User: The target is ribosomal large subunit pseudouridine synthase A from Pseudomonadota.

Target sequence: MFPIVFQHPDFVVINKPAGISVHRDDNLHGLTAQVAEQLGVSQVWLVHRLDKMTSGLLILALNAKAAAELSGLFAQRNVEKFYIALSDKQPRRKQGKICGDMARSRRGTWKLLTSQQNPAVTQYFSAGTGTGLRLFLLRPATGKTHQIRVALKSEGAVILGDPLYGSAEYGPGEIADRGYLHAWQLRFTYQGMEYQVSALPEAGQCFALSGVLQQLAQWAEPWTLPWPAVRVPAATDDESE

Starting binder: GEILLQKVRVITPRKTVTFRDYLGGGDISLRITEKPHSDATGDDLAEEALLAELVRYARRINEEMKRRLRQ

The predicted pose of the binder on its target:
Amino acid sequence: MFPIVFQHPDFVVINKPAGISVHRDDNLHGLTAQVAEQLGVSQVWLVHRLDKMTSGLLILALNAKAAAELSGLFAQRNVEKFYIALSDKQPRRKQGKICGDMARSRRGTWKLLTSQQNPAVTQYFSAGTGTGLRLFLLRPATGKTHQIRVALKSEGAVILGDPLYGSAEYGPGEIADRGYLHAWQLRFTYQGMEYQVSALPEAGQCFALSGVLQQLAQWAEPWTLPWPAVRVPAATDDESE
Amino acid sequence: GEILLQKVRVITPRKTVTFRDYLGGGDISLRITEKPHSDATGDDLAEEALLAELVRYARRINEEMKRRLRQ
């Protein structure tokens, strides 16, 4: 049973659990097949993706026309996305923009380059939580594979519990119960109506800490924060991934 | 205080619809607010159809919650 955050005639928004892949390698047991069964429909369509580790907001279209239109919003970078992450390390900068081309590396990882041909672009704010963990609010302007995970690693603040780029242990005898990256809020316009969708993570002991929840309340409308202007070239068919 | 689990806001040409769900259960809060400069006409039928669906959705969810809590 996937948590339904919002059901629209043309799409549904779920709060994807951490550890669930969105790949279509098994339609009978894959995420889309399970959501279709839960909704009593024959099919739902992916229009964007989250990493297996990542929890949070995932839009699934309920018909082919909606799928094409919503996929177009993501491909044209017309969806504002806000993520939250936790790290047990201090970043080089407490806020800023991380920008660079990305390349594949060993064992399914990605690395950030200094070149700027078709860069991944991630902006962020961060705050201490009074818990020894630092909370990040991230606004990616692009949607490249592992983009946020690699961006935070490049700042020295690897995501707590990230199995590829980080470590499960963050103190003596303290093992992370998940990778701490969550797709927290989406803001977009579909057929002339604006949608603002938010959902807290439903799992992760560290996301439930009072200092974390208090800071999230301060960022409840993240688009209102003083984000610097960012220019990212419009996506083309060649830039779809 | 209450912990806000999820929120959805739908902004149409003339109205804002907000759904809120809090930790600890209870009704999904539905609020519809007129926009100050919302006398525009275009897309009225699509707006009204969507608003009717959103109201039905909120009512359906709240009736399900009431039924479960009576046990």
């Amino acid at each position: 049973m996937f948590p339904i955050v919002f059901q629209h005639p043309d799409f549904v928004v779920i709060n994807k659990p951490a550890g669930i892949s969105v790949h279509r390698d098994d339609n009978l047991h894959g995420l889309t097949a399970q959501v279709a069964e839960q909704l009593g429909v024959s099919q739902v369509w992916l229009v964007h993706r989250l990493d297996k580790m990542t929890s949070g907001l995932l839009i699934l279209a309920l018909n082919a026309k909606a799928a094409a239109e919503l996929s177009g919003l993501f491909a044209q970078r017309n969806v504002e996305k806000f993520y939250i992450a936790l790290s047990d390390k201090q970043p080089r900068r407490k806020q800023g923009k991380i920008c660079g081309d990305m390349a594949r590396s060993r064992r399914g990882t990605w690395k950030l380059l200094t070149s700027q041909q078709n860069p991944a672009v991630t902006q962020y704010f961060s705050a201490g939580t009074g818990t020894g963990l630092r909370l990040f609010l991230l606004r990616p302007a692009t949607g490249k594979t592992h983009q946020i995970r690699v961006a935070l690693k490049s700042e020295g603040a690897v995501i707590l519990g990230d199995p590829l780029y980080g470590s499960a242990e963050y103190g003596p005898g303290e093992i992370a119960d998940r990778g701490y990256l969550h797709a927290w809020q989406l803001r977009f316009t579909y057929q002339g109506m604006e949608y603002q969708v938010s959902a807290l993570p439903e799992a992760g002991q560290c996301f439930a800490l009072s200092g974390v929840l208090q800071q999230l309340a301060q960022w409840a409308e993240p688009w209102t924060l003083p984000w610097p202007a960012v220019r990212v070239p419009a996506a083309t068919d060649d830039e779809s991934e | 205080g209450e912990i806000l689990l999820q929120k959805v806001r739908v902004i149409t040409p003339r109205k804002t619809v907000t759904f809120r769900d809090y930790l600890g259960g209870g009704d999904i809060s539905l609020r519809i607010t007129e926009k100050p400069h919302s006398d525009a006409t275009g897309d009225d039928l699509a707006e009204e159809a969507l608003l009717a669906e959103l109201v039905r959705y909120a009512r359906r969810i709240n009736e399900e919650m009431k039924r479960r809590l009576r046990q």

Expert: All structures and binding effects here, however plausible, are predicted rather than measured.

User: How does a candidate with the binder changes V8D and R9W fare?

Expert: It ranks far worse, with no reliable binding pose. In the parent sequence, Val8 on the first strand packs against target Phe6 and Val197, while Arg9 hydrogen-bonds to target Gln196 and forms a salt bridge with Glu221. Burying a charge and adding a bulky ring could both hurt, but their effects aren't separated.

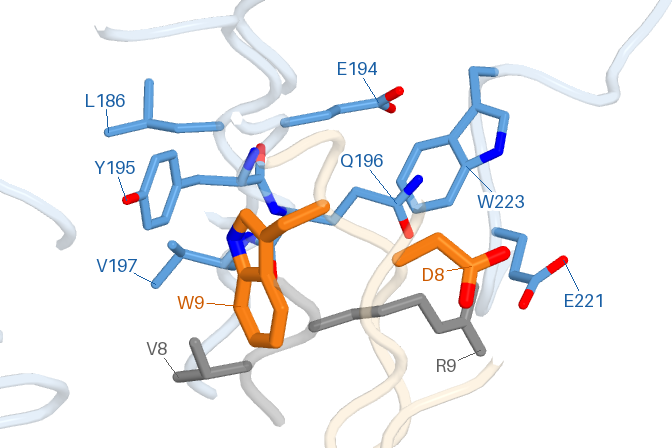
V8D and R9W are overlaid on the parent's pose, with old side chains gray, new ones orange, and target residues, including Gln196, Val197 and Glu221, blue. Here and below, any dashes link polar atoms that lie close in one sampled model; a bond that most other predictions lack is treated as absent in the text.

User: What about P13Y?

Expert: This candidate ranks far worse. The binder's Pro13 sits in a loop against target Met193, and with tyrosine there the binder cannot be placed confidently. Proline's rigid ring may help shape that loop.

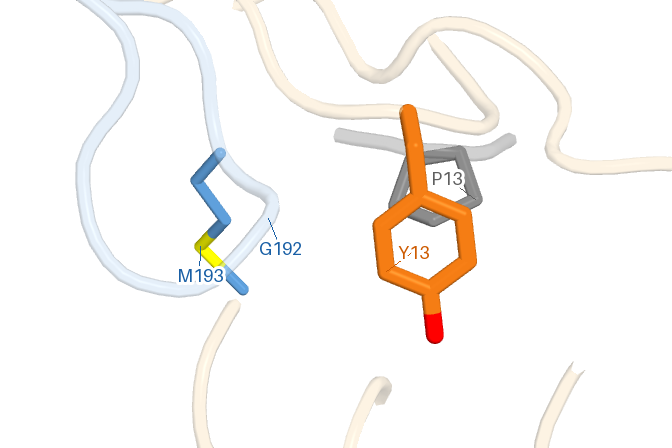
P13Y is shown beside target Gly192 and Met193.

User: And P13L?

Expert: Leucine also ranks far worse, leaving the pose uncertain. Since it could offer target Met193 a hydrophobic partner too, both results suggest that proline's shape matters more than its contact.

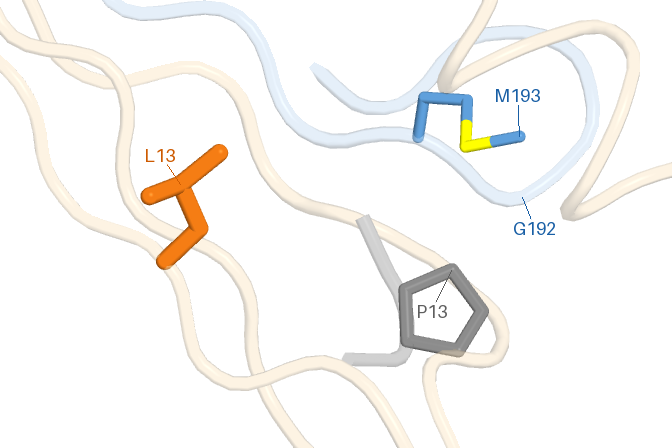
P13L is overlaid on the parent's pose near target Gly192 and Met193.

User: What does E63R do?

Expert: The ranking is about the same, so the parent sequence stays. Neither side chain at this helix position steadily touches the target. Elsewhere, binder Tyr57 and Arg60 gain contacts with target Phe6 and Gln7 respectively, while binder Pro13 leaves target Met193.

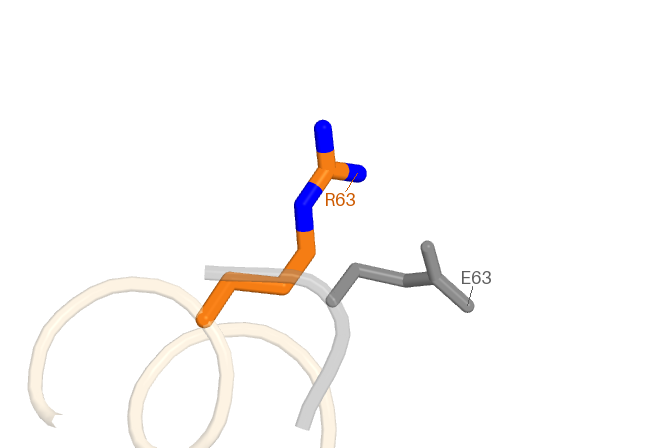
E63R is shown with no target residue close enough to draw.

User: How does R9K compare?

Expert: It ranks roughly level and isn't kept. Lysine retains the backbone hydrogen bond and packing with target Gln196, but loses the additional hydrogen bond and the salt bridge to target Glu221. Those two interactions appear dispensable here.

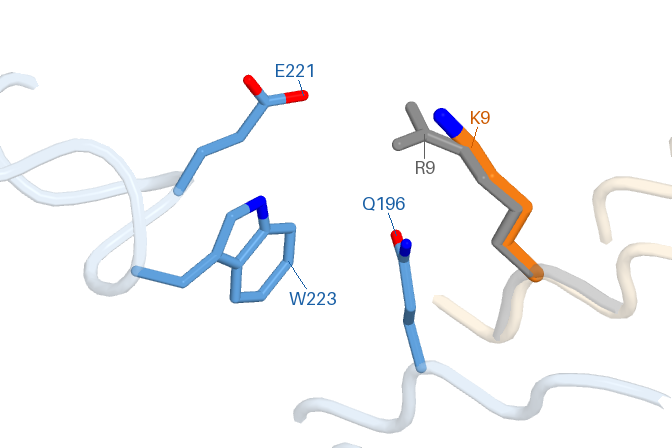
R9K appears with target Gln196, Glu221 and Trp223.

User: What happens with I11Y?

Expert: It ranks far worse. Tyrosine preserves this strand position's backbone bond and packing with target Glu194 and also reaches Gln196. Meanwhile, binder Arg9 loses a hydrogen bond and its salt bridge. The ring may crowd its neighbors, though R9K tolerates the same losses, so the contacts don't fully explain the drop.

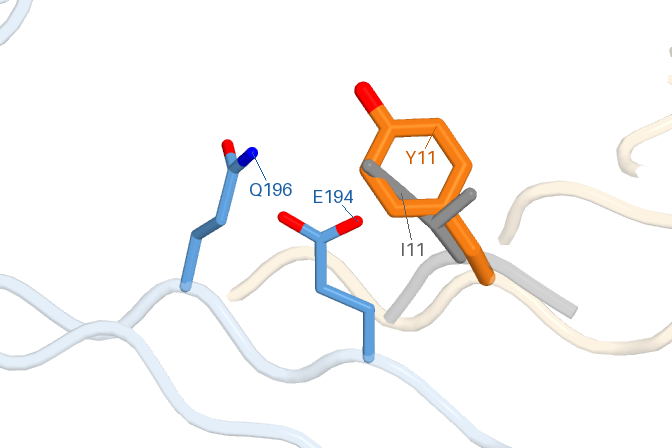
I11Y is drawn beside target Glu194 and Gln196.

User: And V8K?

Expert: The candidate ranks far worse and has no dependable pose. Lysine puts a charge where valine meets target Phe6 and Val197. Together with the aspartate candidate, this suggests the patch suits neither charge.

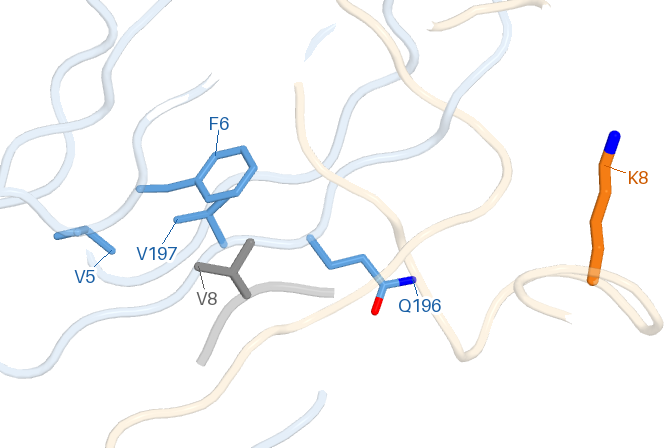
V8K is overlaid on the parent's pose near target Phe6 and Val197.

User: What about H37F?

Expert: It ranks better and becomes the parent sequence. Neither residue at this loop position makes a steady target contact. On the binder's helix, however, Leu50 gains target Pro9, and Leu54 and Tyr57 gain target His8, while binder Pro13 loses target Met193. Phenylalanine may act indirectly, by adjusting how the helix sits.

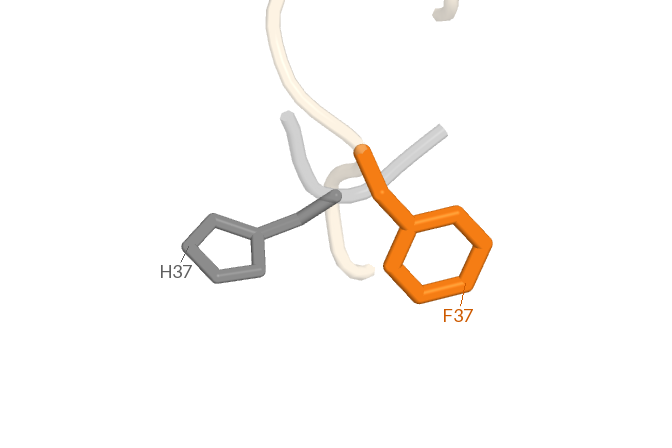
H37F is shown with the old binder overlaid on the new pose and no target residue nearby.

User: How do I3E and F19I fare together?

Expert: They rank far worse. Binder Ile3 grazes target Leu200 and Leu213, whereas glutamate brushes only Leu213. On the second strand, isoleucine loses Phe19's faint contact with target Phe6. Binder Arg68 also loses its salt bridge to target Glu202. A charge near leucines or altered internal packing could be responsible, but neither change is isolated.

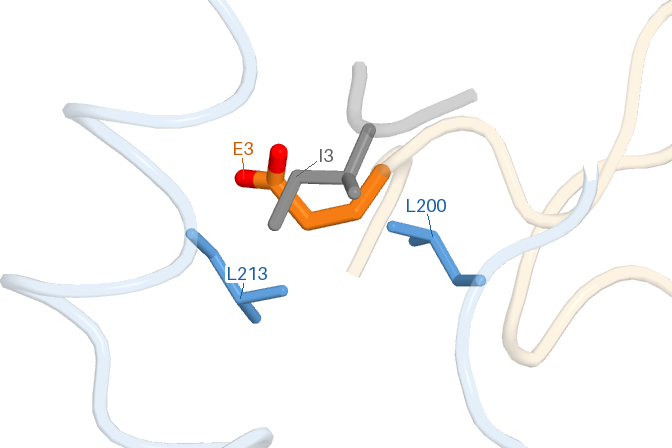
I3E appears with target Leu200 and Leu213.

User: What does V10K do?

Expert: It ranks far worse, and no convincing complex emerges. Binder Val10 rests against target Phe6 and Tyr195, an aromatic surface that probably suits a compact hydrophobic side chain more than a long, charged one.

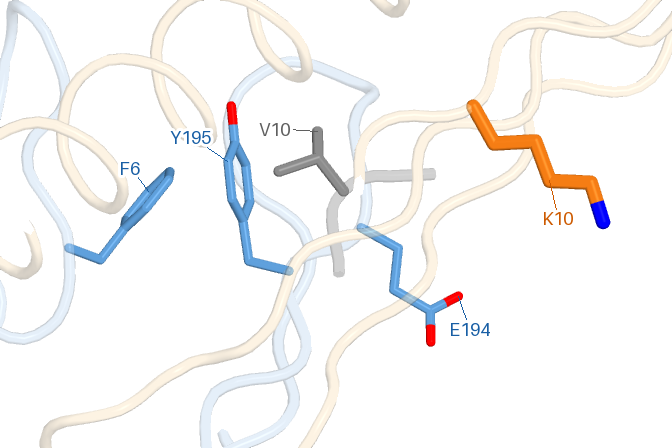
V10K is overlaid on the parent's pose by target Phe6, Glu194 and Tyr195.

User: And R9S with E47Y?

Expert: That pair ranks far worse, with the binder's placement unresolved. In the parent sequence, Arg9 bonds to and lies against target Gln196, and Glu47 on the helix touches target Met193. Serine may offer too little packing, or tyrosine too much bulk.

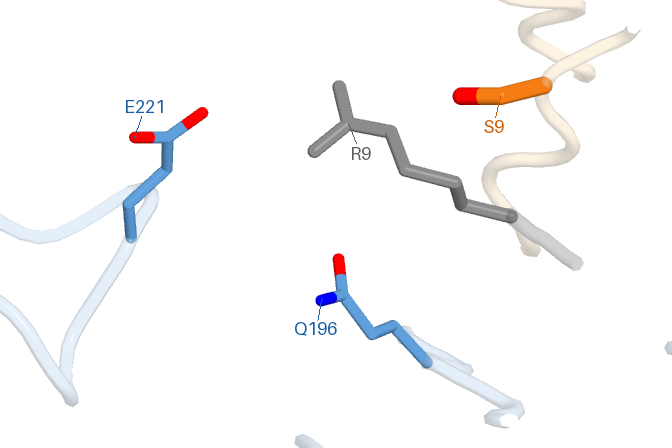
R9S is overlaid on the parent's pose near target Gln196 and Glu221.

User: How about V55I with R60E?

Expert: This candidate ranks better, and both helix changes carry forward. Position 55 has no steady target contact either way. Glutamate gives up Arg60's hydrogen bond to target Gln7, which binder Ile61 now touches. The helix may settle more favorably, but neither change can be credited alone.

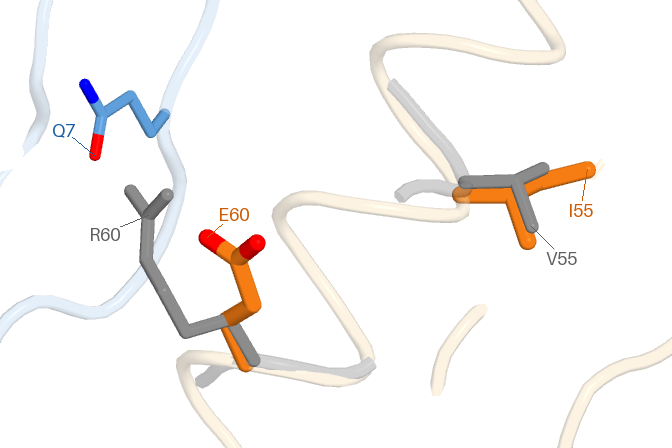
V55I and R60E are shown with target Gln7.

User: What happens with L50T?

Expert: Threonine ranks far worse. Binder Leu50 spans target His8, Pro9 and Met193, while the shorter, more polar replacement reaches only Met193. Binder Glu47, Ile61 and Arg68 lose packing too, suggesting that leucine helps seat the whole helix.

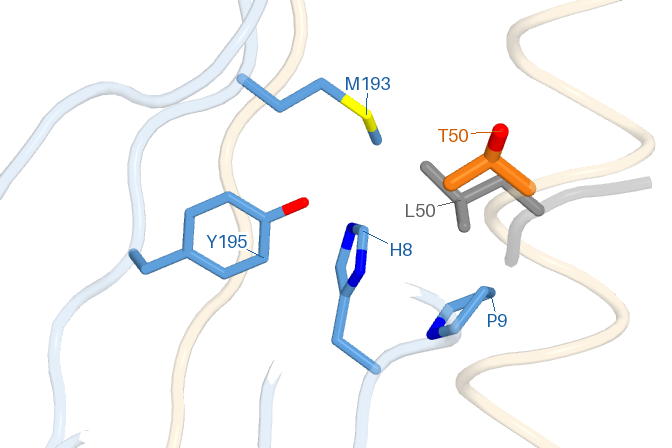
L50T appears among target His8, Pro9, Met193 and Tyr195.

User: And D43V?

Expert: It ranks better and joins the parent sequence. This loop position has no steady target contact before or after, and binder Glu53 and Ile61 lose contact with target Pro9 and Gln7 respectively. The contacts don't explain the gain.

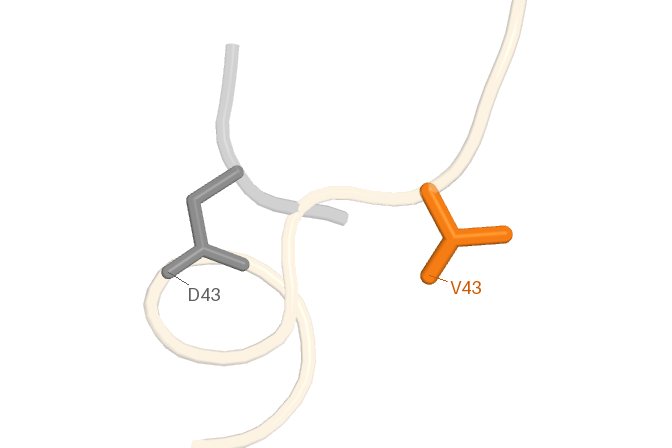
D43V is shown with the old binder overlaid on the new pose and no target residue nearby.

User: What about T12Y?

Expert: The candidate ranks far worse and lacks a trustworthy pose. Binder Thr12 ends the first strand against target Met193. A small, branched side chain suits a strand, and there may be no room here for tyrosine's ring.

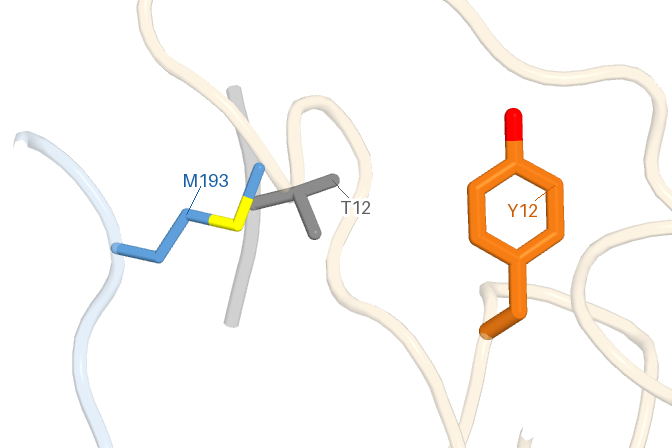
T12Y is overlaid on the parent's pose beside target Met193.

User: How does Y57R compare?

Expert: Its rank is essentially unchanged, so tyrosine stays. Binder Tyr57 lies against target Gln7 and His8, while arginine keeps only Gln7. An aromatic ring seems optional at this helix position.

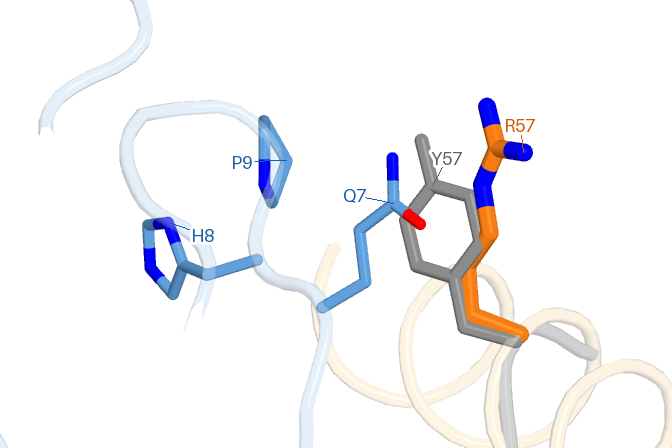
Y57R is drawn with target Gln7, His8 and Pro9.

User: What does Q6K do?

Expert: With lysine, the binder ranks far worse and its position becomes uncertain. Binder Gln6, on the first strand, nestles against target Val5 and Ala199. These nonpolar partners probably accept a neutral side chain more readily than a charged one.

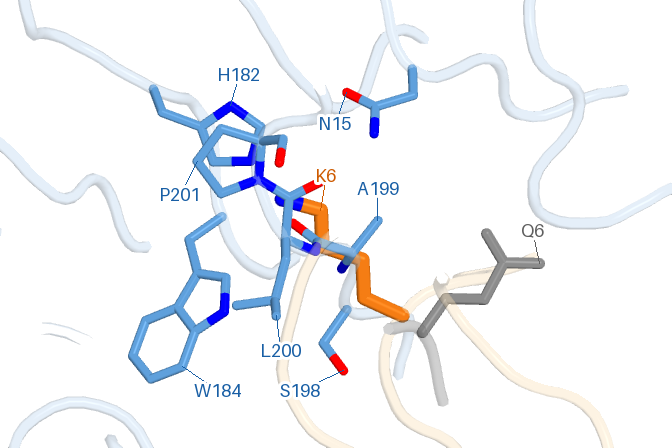
Q6K is overlaid on the parent's pose near target Trp184, Ser198, Ala199 and Leu200.

User: And R9K with F37H?

Expert: Together they rank far worse. Lysine again loses the extra hydrogen bond to target Gln196 and the salt bridge to Glu221, while binder position 37 has no steady target contact either way. Binder Ile3 and Glu53 gain packing with target Leu213 and Pro9 respectively. Since R9K alone is neutral and H37F alone helps in an earlier parent sequence, losing phenylalanine is the likelier cause, though this pair doesn't isolate it.

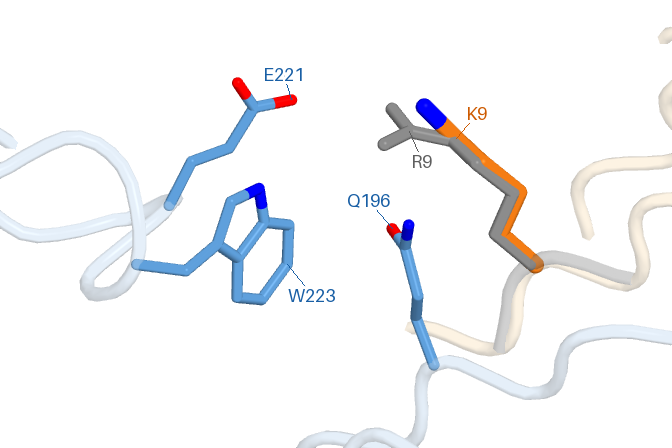
R9K is shown with target Gln196, Glu221 and Trp223.

User: Which candidate is best overall?

Expert: The one carrying H37F, D43V, V55I and R60E, which ranks far better than the start and has a confidently predicted interface. None of its new side chains steadily touches the target, so their benefit is presumably indirect.

Final binder: GEILLQKVRVITPRKTVTFRDYLGGGDISLRITEKPFSDATGVDLAEEALLAELIRYAREINEEMKRRLRQ

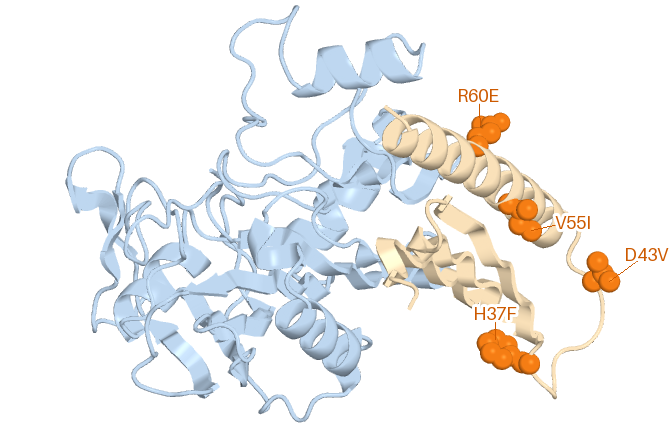
The final complex is shown with the target pale blue, the binder pale orange, and side chains that differ from the start as orange spheres.

User: What does this target want from a binder?

Expert: The predictions favor a binder strand whose Leu5, Lys7, Arg9 and Ile11 pair through the backbone with target Leu200, Ser198, Gln196 and Glu194. Along it, they prefer compact hydrophobic residues at 8 and 10 against target Phe6, neutral glutamine at 6, and either arginine or lysine at 9, with proline in the following loop at 13.

On the binder's helix, they favor leucine at 50 across target His8, Pro9 and Met193. Binder Leu54 and Ile61 also cover target Phe6, and position 57 accepts tyrosine or arginine. Away from the interface, phenylalanine at 37 and valine at 43 are preferred. The predictions argue against charge at binder positions 6, 8 and 10, bulky rings at 11 and 12, replacing Pro13, and a short polar side chain at 50.